Editing a minibinder against a Bacillus DUF3221 domain-containing protein

Target sequence, possibly one domain of the full protein: MPVVKIEGVFMGASMVEKEYEGNKKTTVVVDLYQKGEKGNETVRVSSKEVTLFPTISGGYKLGDEFKCLASVSAYKNNAYYNLQQIVK

Starting binder, 66 residues: SPRERRKRYLRQLIRMEDRTIEVLLGMLKEARENGSLSPEERRDVEGATRRSYGKARAAREALARV

Backbone model:
């Protein structure tokens, strides 16, 4: 899977419980806002590493710049970004 | 057509919410730089920013499905 650098304005982190094949999974979701010449974008990066939630929530406030490396996957015409590493 | 009307509607919502987000982020930047907002006002602006972001994201997701 390709790994890309993603950066944007930190809008918040949350923990989301999802059910997949009968199993409950908790993911950490980071919501980012990107300004662009052709328009702005909302970007979500997620991780199954739930211990990241206090680190991200404690280290970033709304409006801060957030940078990371994420792997990219696609499903039903949507791109999904899986957090690999936070870049400081 | 109904499909094109819905696309146009969603694009308009996205544009409106994006403008709102940019204004609110600007207000937060000023508040942090010069204290232009009370703590209560800052919390209200942050809440409004999160709400507008949520609406903009939902509209983008809906547009992708049209």
């Amino acid at each position: 899977m390709p790994v890309v650098k993603i950066e944007g304005v930190f809008m918040g982190a949350s923990m989301v419980e999802k059910e997949y094949e009968g199993n409950k999974k908790t993911t950490v979701v980071v919501d980012l806002y990107q300004k662009g010449e052709k328009g702005n974008e909302t970007v979500r990066v997620s991780s199954k590493e739930v211990t990241l939630f206090p680190t991200i929530s404690g280290g970033y406030k709304l409006g801060d710049e957030f940078k990371c490396l994420a792997s990219v996957s696609a499903y039903k015409n949507n791109a999904y970004y899986n957090l690999q590493q936070i870049v400081k | 057509s109904p499909r094109e009307r819905r696309k146009r509607y969603l694009r308009q919502l996205i544009r409106m919410e994006d403008r709102t987000i940019e204004v609110l982020l600007g207000m937060l930047k000023e508040a942090r730089e010069n204290g232009s907002l009370s703590p209560e006002e800052r919390r209200d602006v942050e809440g409004a920013t999160r709400r507008s972001y949520g609406k903009a994201r939902a509209a983008r997701e809906a547009l992708a499905r049209v």

The site on this DUF3221 protein combines strand residues, including V9, M11, D31, L32, Y33, E41, T42 and R44, with loop residues K35, N40, K61 and L62. The binder meets it with two helices: positions 18, 21, 22, 25 and 32 on the first, and 49, 50, 53, 57 and 60 on the second. All structures and binding outcomes here are computed predictions, and none has been measured.

Every edit is to the binder. Each design is made from, and compared with, the current lead, which at first is the starting binder.

What do Y53L and R57E do? On the second helix, Y53 rests against target M11, D31, L32, Y33 and T42 and hydrogen-bonds to the L32 backbone. R57 touches target T42 and the similarly charged R44.

Result: The pair is predicted to be harmful, and no reliable bound arrangement emerges. Glutamate should suit target R44, so losing the broad aromatic ring is a plausible cause, though the edits are not separated.

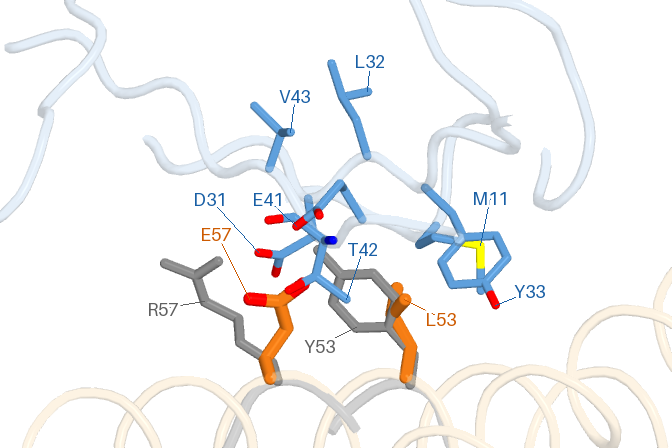
Y53L and R57E overlaid on the earlier pose near target M11, Y33 and T42, with old side chains gray, new ones orange and target residues blue. Throughout, dashed lines are the polar contacts of just the one model drawn; only those that persist from model to model count as bonds in the text.

How do S1N, R50Y and Y53F fare? S1, at the chain's tip, has no lasting target contact. R50 leans on target L62, and Y53 bonds to the target L32 backbone.

Result: The edits are predicted to be harmless but bring no gain, so the current lead stays. F53 keeps the ring's packing without the hydrogen bond, suggesting that the hydroxyl is dispensable. Y50 grazes target M11 and L62, and N1 stays free.

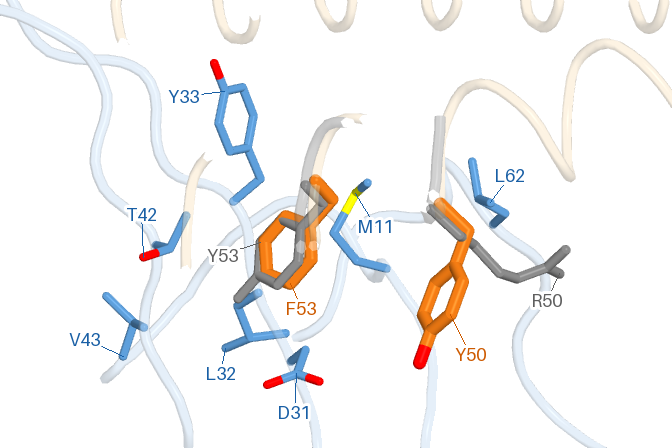
Y53F and R50Y with target M11, Y33, T42 and L62.

What about D18H, E46V and R60Y? D18 hydrogen-bonds to target Y33, and E46, on the second helix, brushes target L62. R60 bonds to the target N40 backbone, touches T42 and forms a salt bridge with E41.

Result: This set is predicted to be harmful, leaving the binder's placement uncertain. Lost polar contacts may be responsible, but no single edit can be blamed.

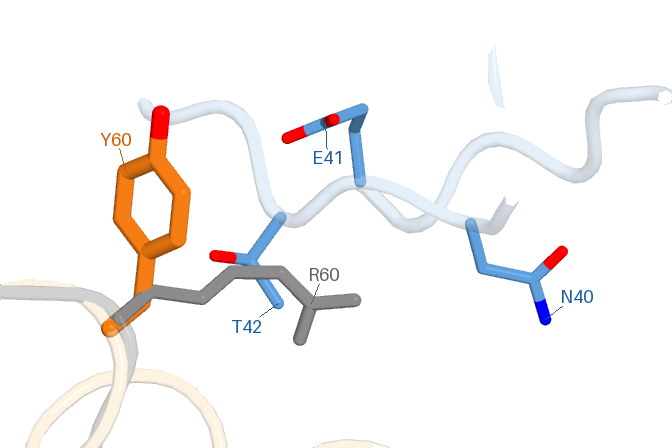
R60Y overlaid on the earlier pose, with target N40, E41 and T42.

What happens when Y53F accompanies R60W? Y53 lies against the target patch around M11 and Y33, while R60 reaches target N40, E41 and T42.

Result: The pair is predicted to be helpful, and this design becomes the current lead. F53 holds most of the ring's contacts, W60 only skims target N40 and T42, and binder D18 now rests on target N40. With a salt bridge gone, the contacts do not readily explain the gain.

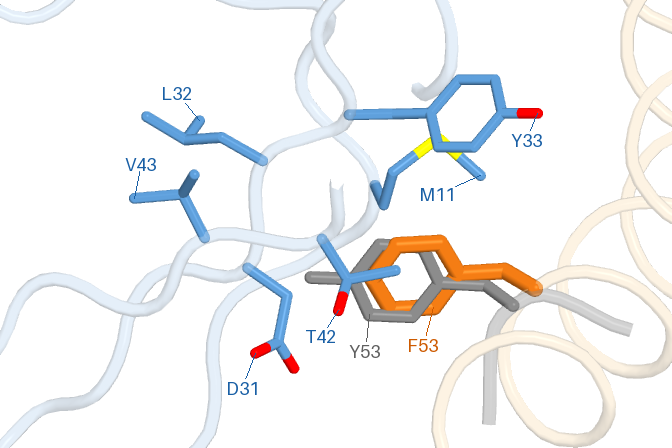
Y53F among target M11, D31, L32, Y33 and T42.

What follows from R32V, E46Y and T49Y? R32 lies against target K61, despite their shared charge, and hydrogen-bonds to the target L62 backbone. T49 sits against that leucine, and E46 grazes it.

Result: The combination is predicted to be very harmful, with no dependable binding position. Valine cannot make arginine's hydrogen bond, and two tyrosines may crowd the target loop.

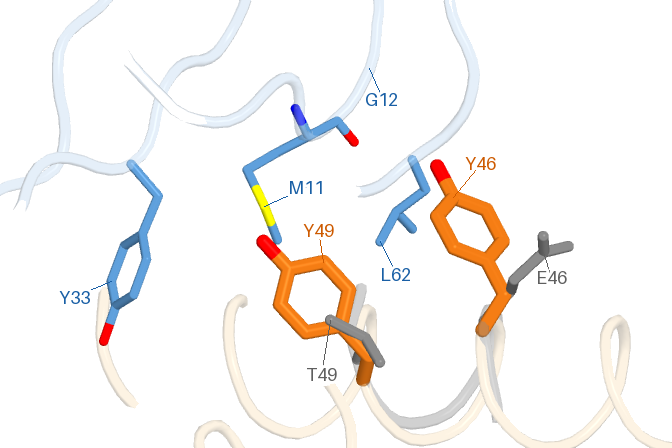
T49Y and E46Y overlaid on the earlier pose, with target M11, Y33 and L62.

How do L25F, R50Y and F53L compare? L25 lightly touches target V9, L62 and G63. R50 meets target L62, and F53 covers target M11, D31, Y33 and T42.

Result: These edits are predicted to be severely harmful, and the binder cannot be placed reliably. Leucine at 53 is again suspect, although either new ring could contribute.

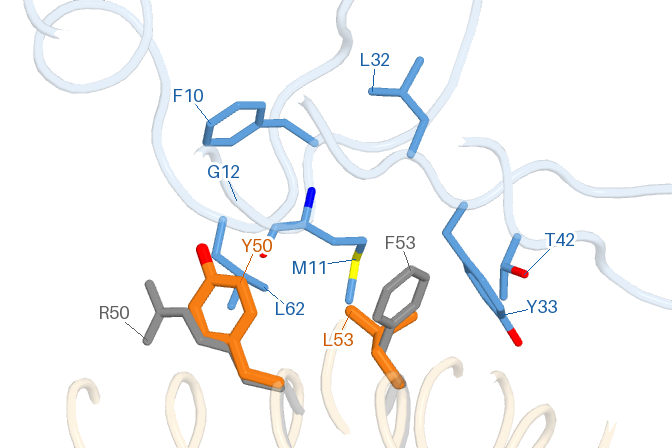
F53L and R50Y overlaid on the earlier pose, with target M11, Y33 and L62.

What comes of E22Y, E46A and R57Q? E22 hydrogen-bonds to target N40, and E46 brushes target L62. In the current lead, R57 forms a salt bridge with target D31, touches T42 and lies near R44.

Result: The change is predicted to be harmful. Y22 loses steady contact, A46 still grazes target L62, and Q57 keeps target T42 but trades the salt bridge for a hydrogen bond. These polar losses seem to outweigh new contacts from binder D18, L28 and W60 to target N40, L62 and E41, respectively.

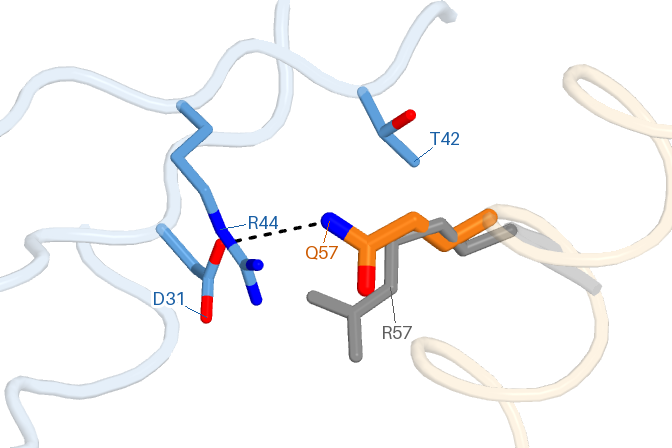
R57Q with target D31, T42 and R44.

What does F53L do alone? The phenylalanine spans target M11, D31, Y33 and T42.

Result: This edit is predicted to be very harmful, yielding no trustworthy complex. Leucine is also hydrophobic, so the patch probably needs the reach and flat face of a ring.

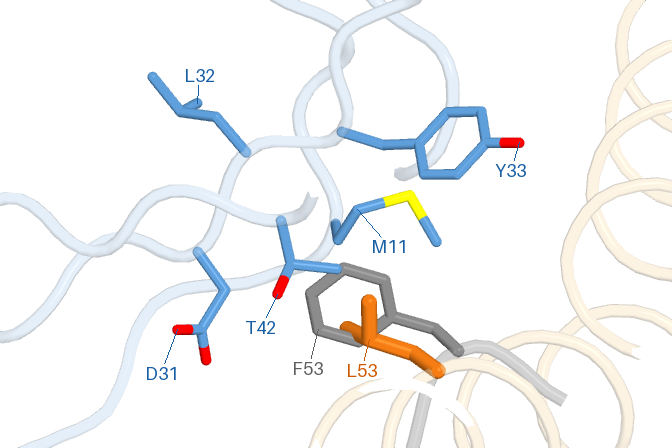
F53L with target M11, D31, Y33 and T42.

How does the binder respond to R32I, T49V and R57K? R32 bonds to the target L62 backbone, T49 touches the same residue, and R57 pairs with target D31.

Result: Together they are predicted to be strongly harmful, and the bound arrangement is unclear. Lysine keeps the charge, but every edit reduces hydrogen-bonding capacity, which may matter.

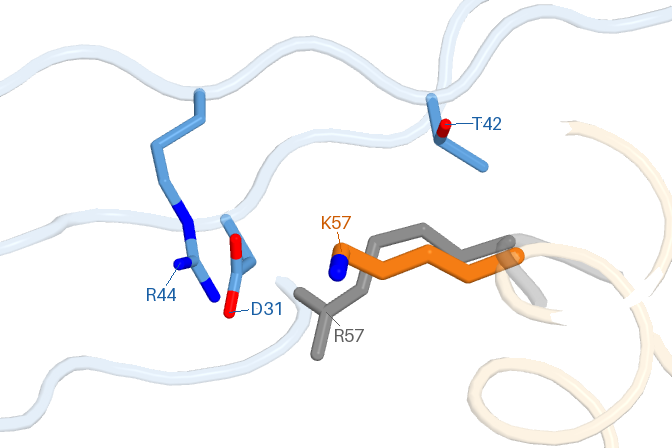
R57K overlaid on the earlier pose, with target D31, T42 and R44.

What about L25F by itself? From the first helix, L25 makes only light contact with target V9, L62 and G63.

Result: The edit is predicted to be very harmful, with no convincing fit to the target. Light contact need not mean spare room, and the rigid ring may be the wrong shape here.

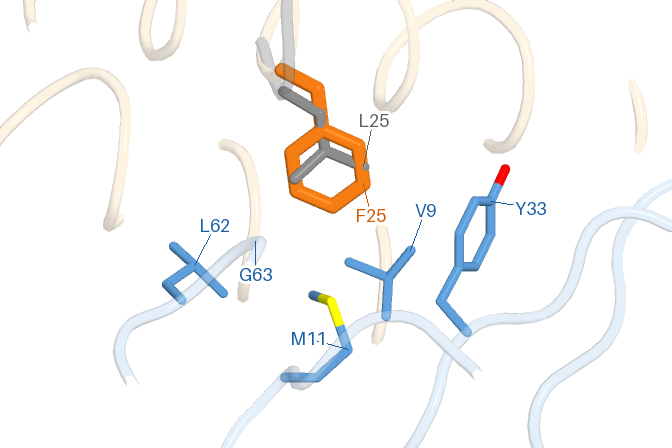
L25F with target V9, L62 and G63.

What do L25V, T49I and R50M bring? All three original residues meet target L62, with L25 just brushing it and target V9.

Result: The trio is predicted to be severely harmful, leaving no well-defined complex. Hydrophobic side chains alone seem insufficient around this target leucine, perhaps because shape matters too.

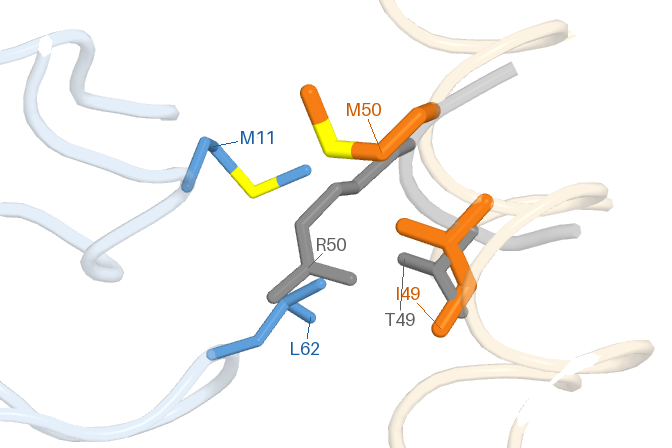
R50M and T49I with target M11 and L62.

How does E46Y fare alone? The glutamate sits at the fringe of target L62.

Result: It is predicted to be very harmful, and the binder has no reliable placement. Tyrosine may be too bulky, or the lost charge may matter. This edit could account for much of the earlier loss with R32V and T49Y.

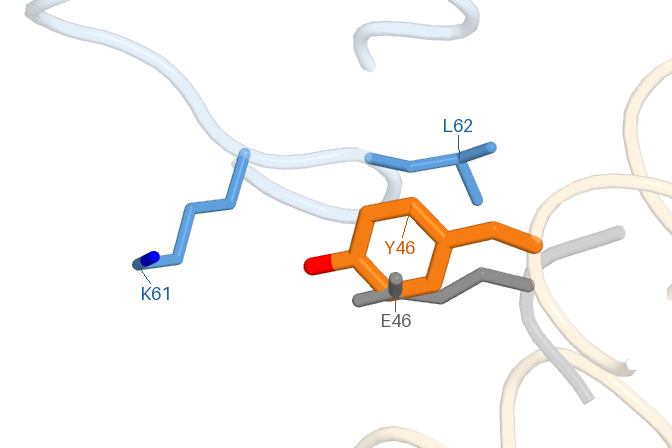
E46Y beside target K61 and L62.

What does S1N do on its own? The serine precedes the first helix and makes no stable target contact.

Result: The edit is predicted to be helpful and joins Y53F and R60W in the current lead. N1 makes no stable contact either, so the interface does not explain the gain.

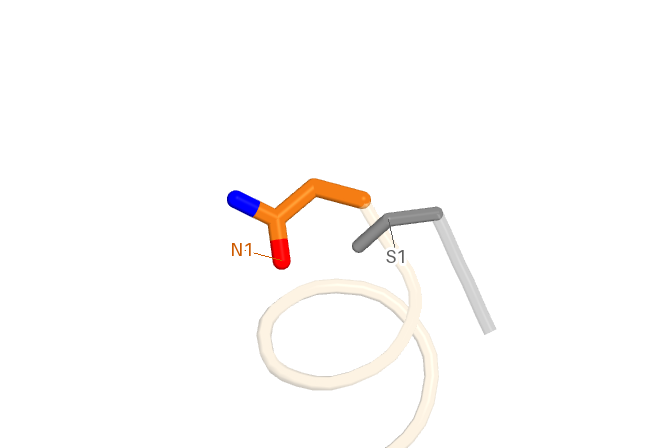
S1N, with no target residue close enough to draw.

And S52T? This second-helix serine neighbours binder F53 but has no lasting contact with the target.

Result: The added methyl group is predicted to be strongly harmful, with no dependable bound structure. Contacts offer no explanation, though threonine's branch near the backbone might disturb the helix.

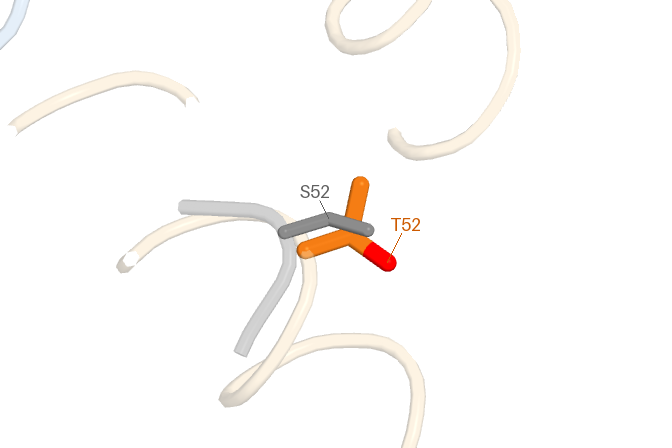
S52T, with no target residue near enough to show.

What happens with L25F, L28A and R50L? On the first helix, L25 grazes target V9, L62 and G63, and L28 grazes L62. R50 rests on that same target leucine.

Result: The set is predicted to be very harmful, and its position on the target is unresolved. L25F could suffice to explain this, so little can be learned about the other two.

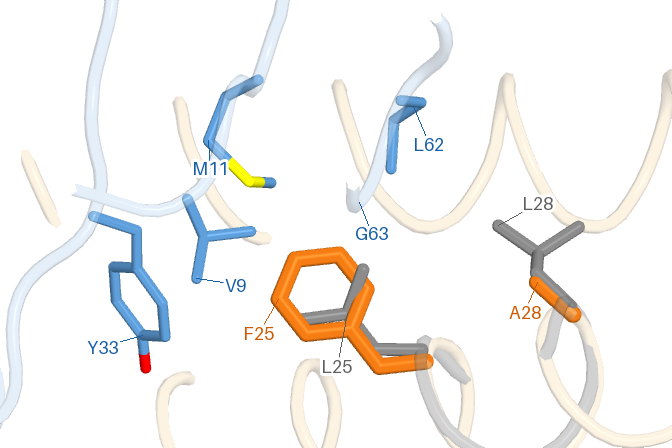
L25F and L28A overlaid on the earlier pose, with target V9, L62 and G63.

How does L25F behave alongside A62M? L25 skims target V9, L62 and G63, while binder A62, on the second helix, has no steady partner on the target.

Result: This pair is also predicted to be severely harmful, without a credible bound arrangement. Methionine apparently does not offset the ring at 25.

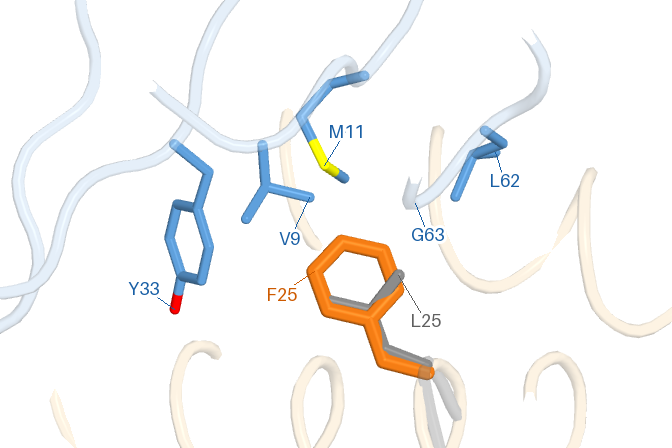
L25F overlaid on the earlier pose, with target V9, M11 and L62.

What do G26D, A58R and W60K do? G26, on the first helix, and A58, on the second, lack steady target contacts. In the current lead, W60 touches target G39 and hydrogen-bonds to the target N40 backbone.

Result: The edits are predicted to be helpful, and all enter the current lead. K60 keeps the backbone bond and rests on target T42, while binder D18 loses its own bond to the N40 backbone. D26 and R58 stay unengaged. Replacing glycine may steady the helix and lysine may suit the polar loop, but no edit can be credited individually.

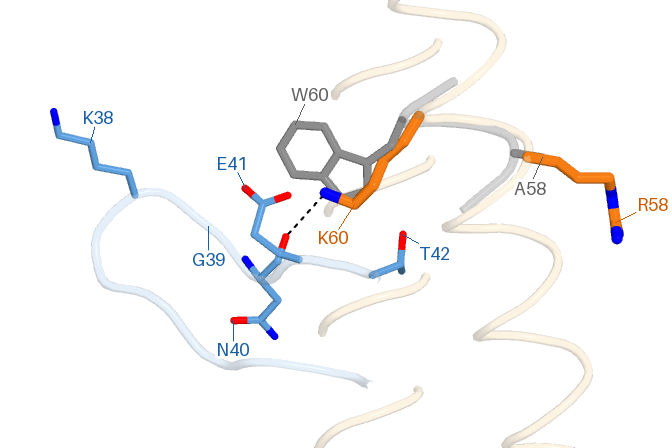
W60K and A58R with target G39, N40, E41 and T42.

The best design carries S1N, G26D, Y53F, A58R and R60K. Its interface is confidently modelled, and it is predicted to be far better than the starting binder.

Final sequence: NPRERRKRYLRQLIRMEDRTIEVLLDMLKEARENGSLSPEERRDVEGATRRSFGKARRAKEALARV

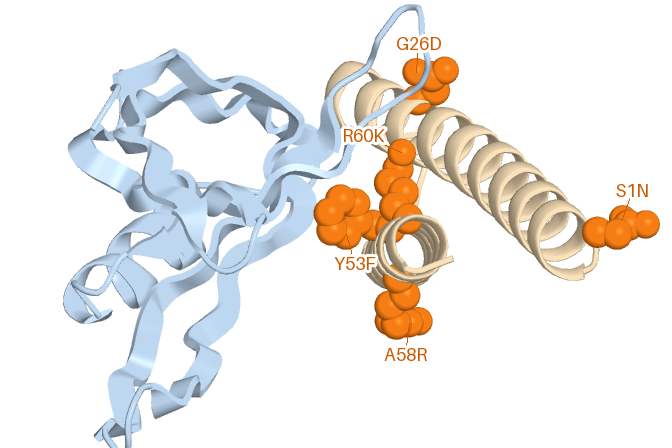
The final complex, with the target pale blue, the binder pale orange and side chains that differ from the start as orange spheres.

The predictions favor an aromatic ring at binder position 53, lying across target M11, D31, L32, Y33 and T42. Phenylalanine serves, whereas leucine does not. Beside it, they favor keeping aliphatic I21 against target Y33 and L25 against target V9. Around target L62, the best design retains R32, E46, T49 and R50, though only E46 is tested alone.

Polar side chains complete the modelled interface: D18 and E22 hydrogen-bond to target Y33 and N40, R57 rests on target T42 near D31, and K60 reaches the target N40 backbone. Support for these comes from contacts and combined edits, and position 60 accepts quite different side chains. The predictions argue against leucine at 53, phenylalanine at 25, tyrosine at 46 and threonine at 52, and against assuming that a position with little target contact is free to change.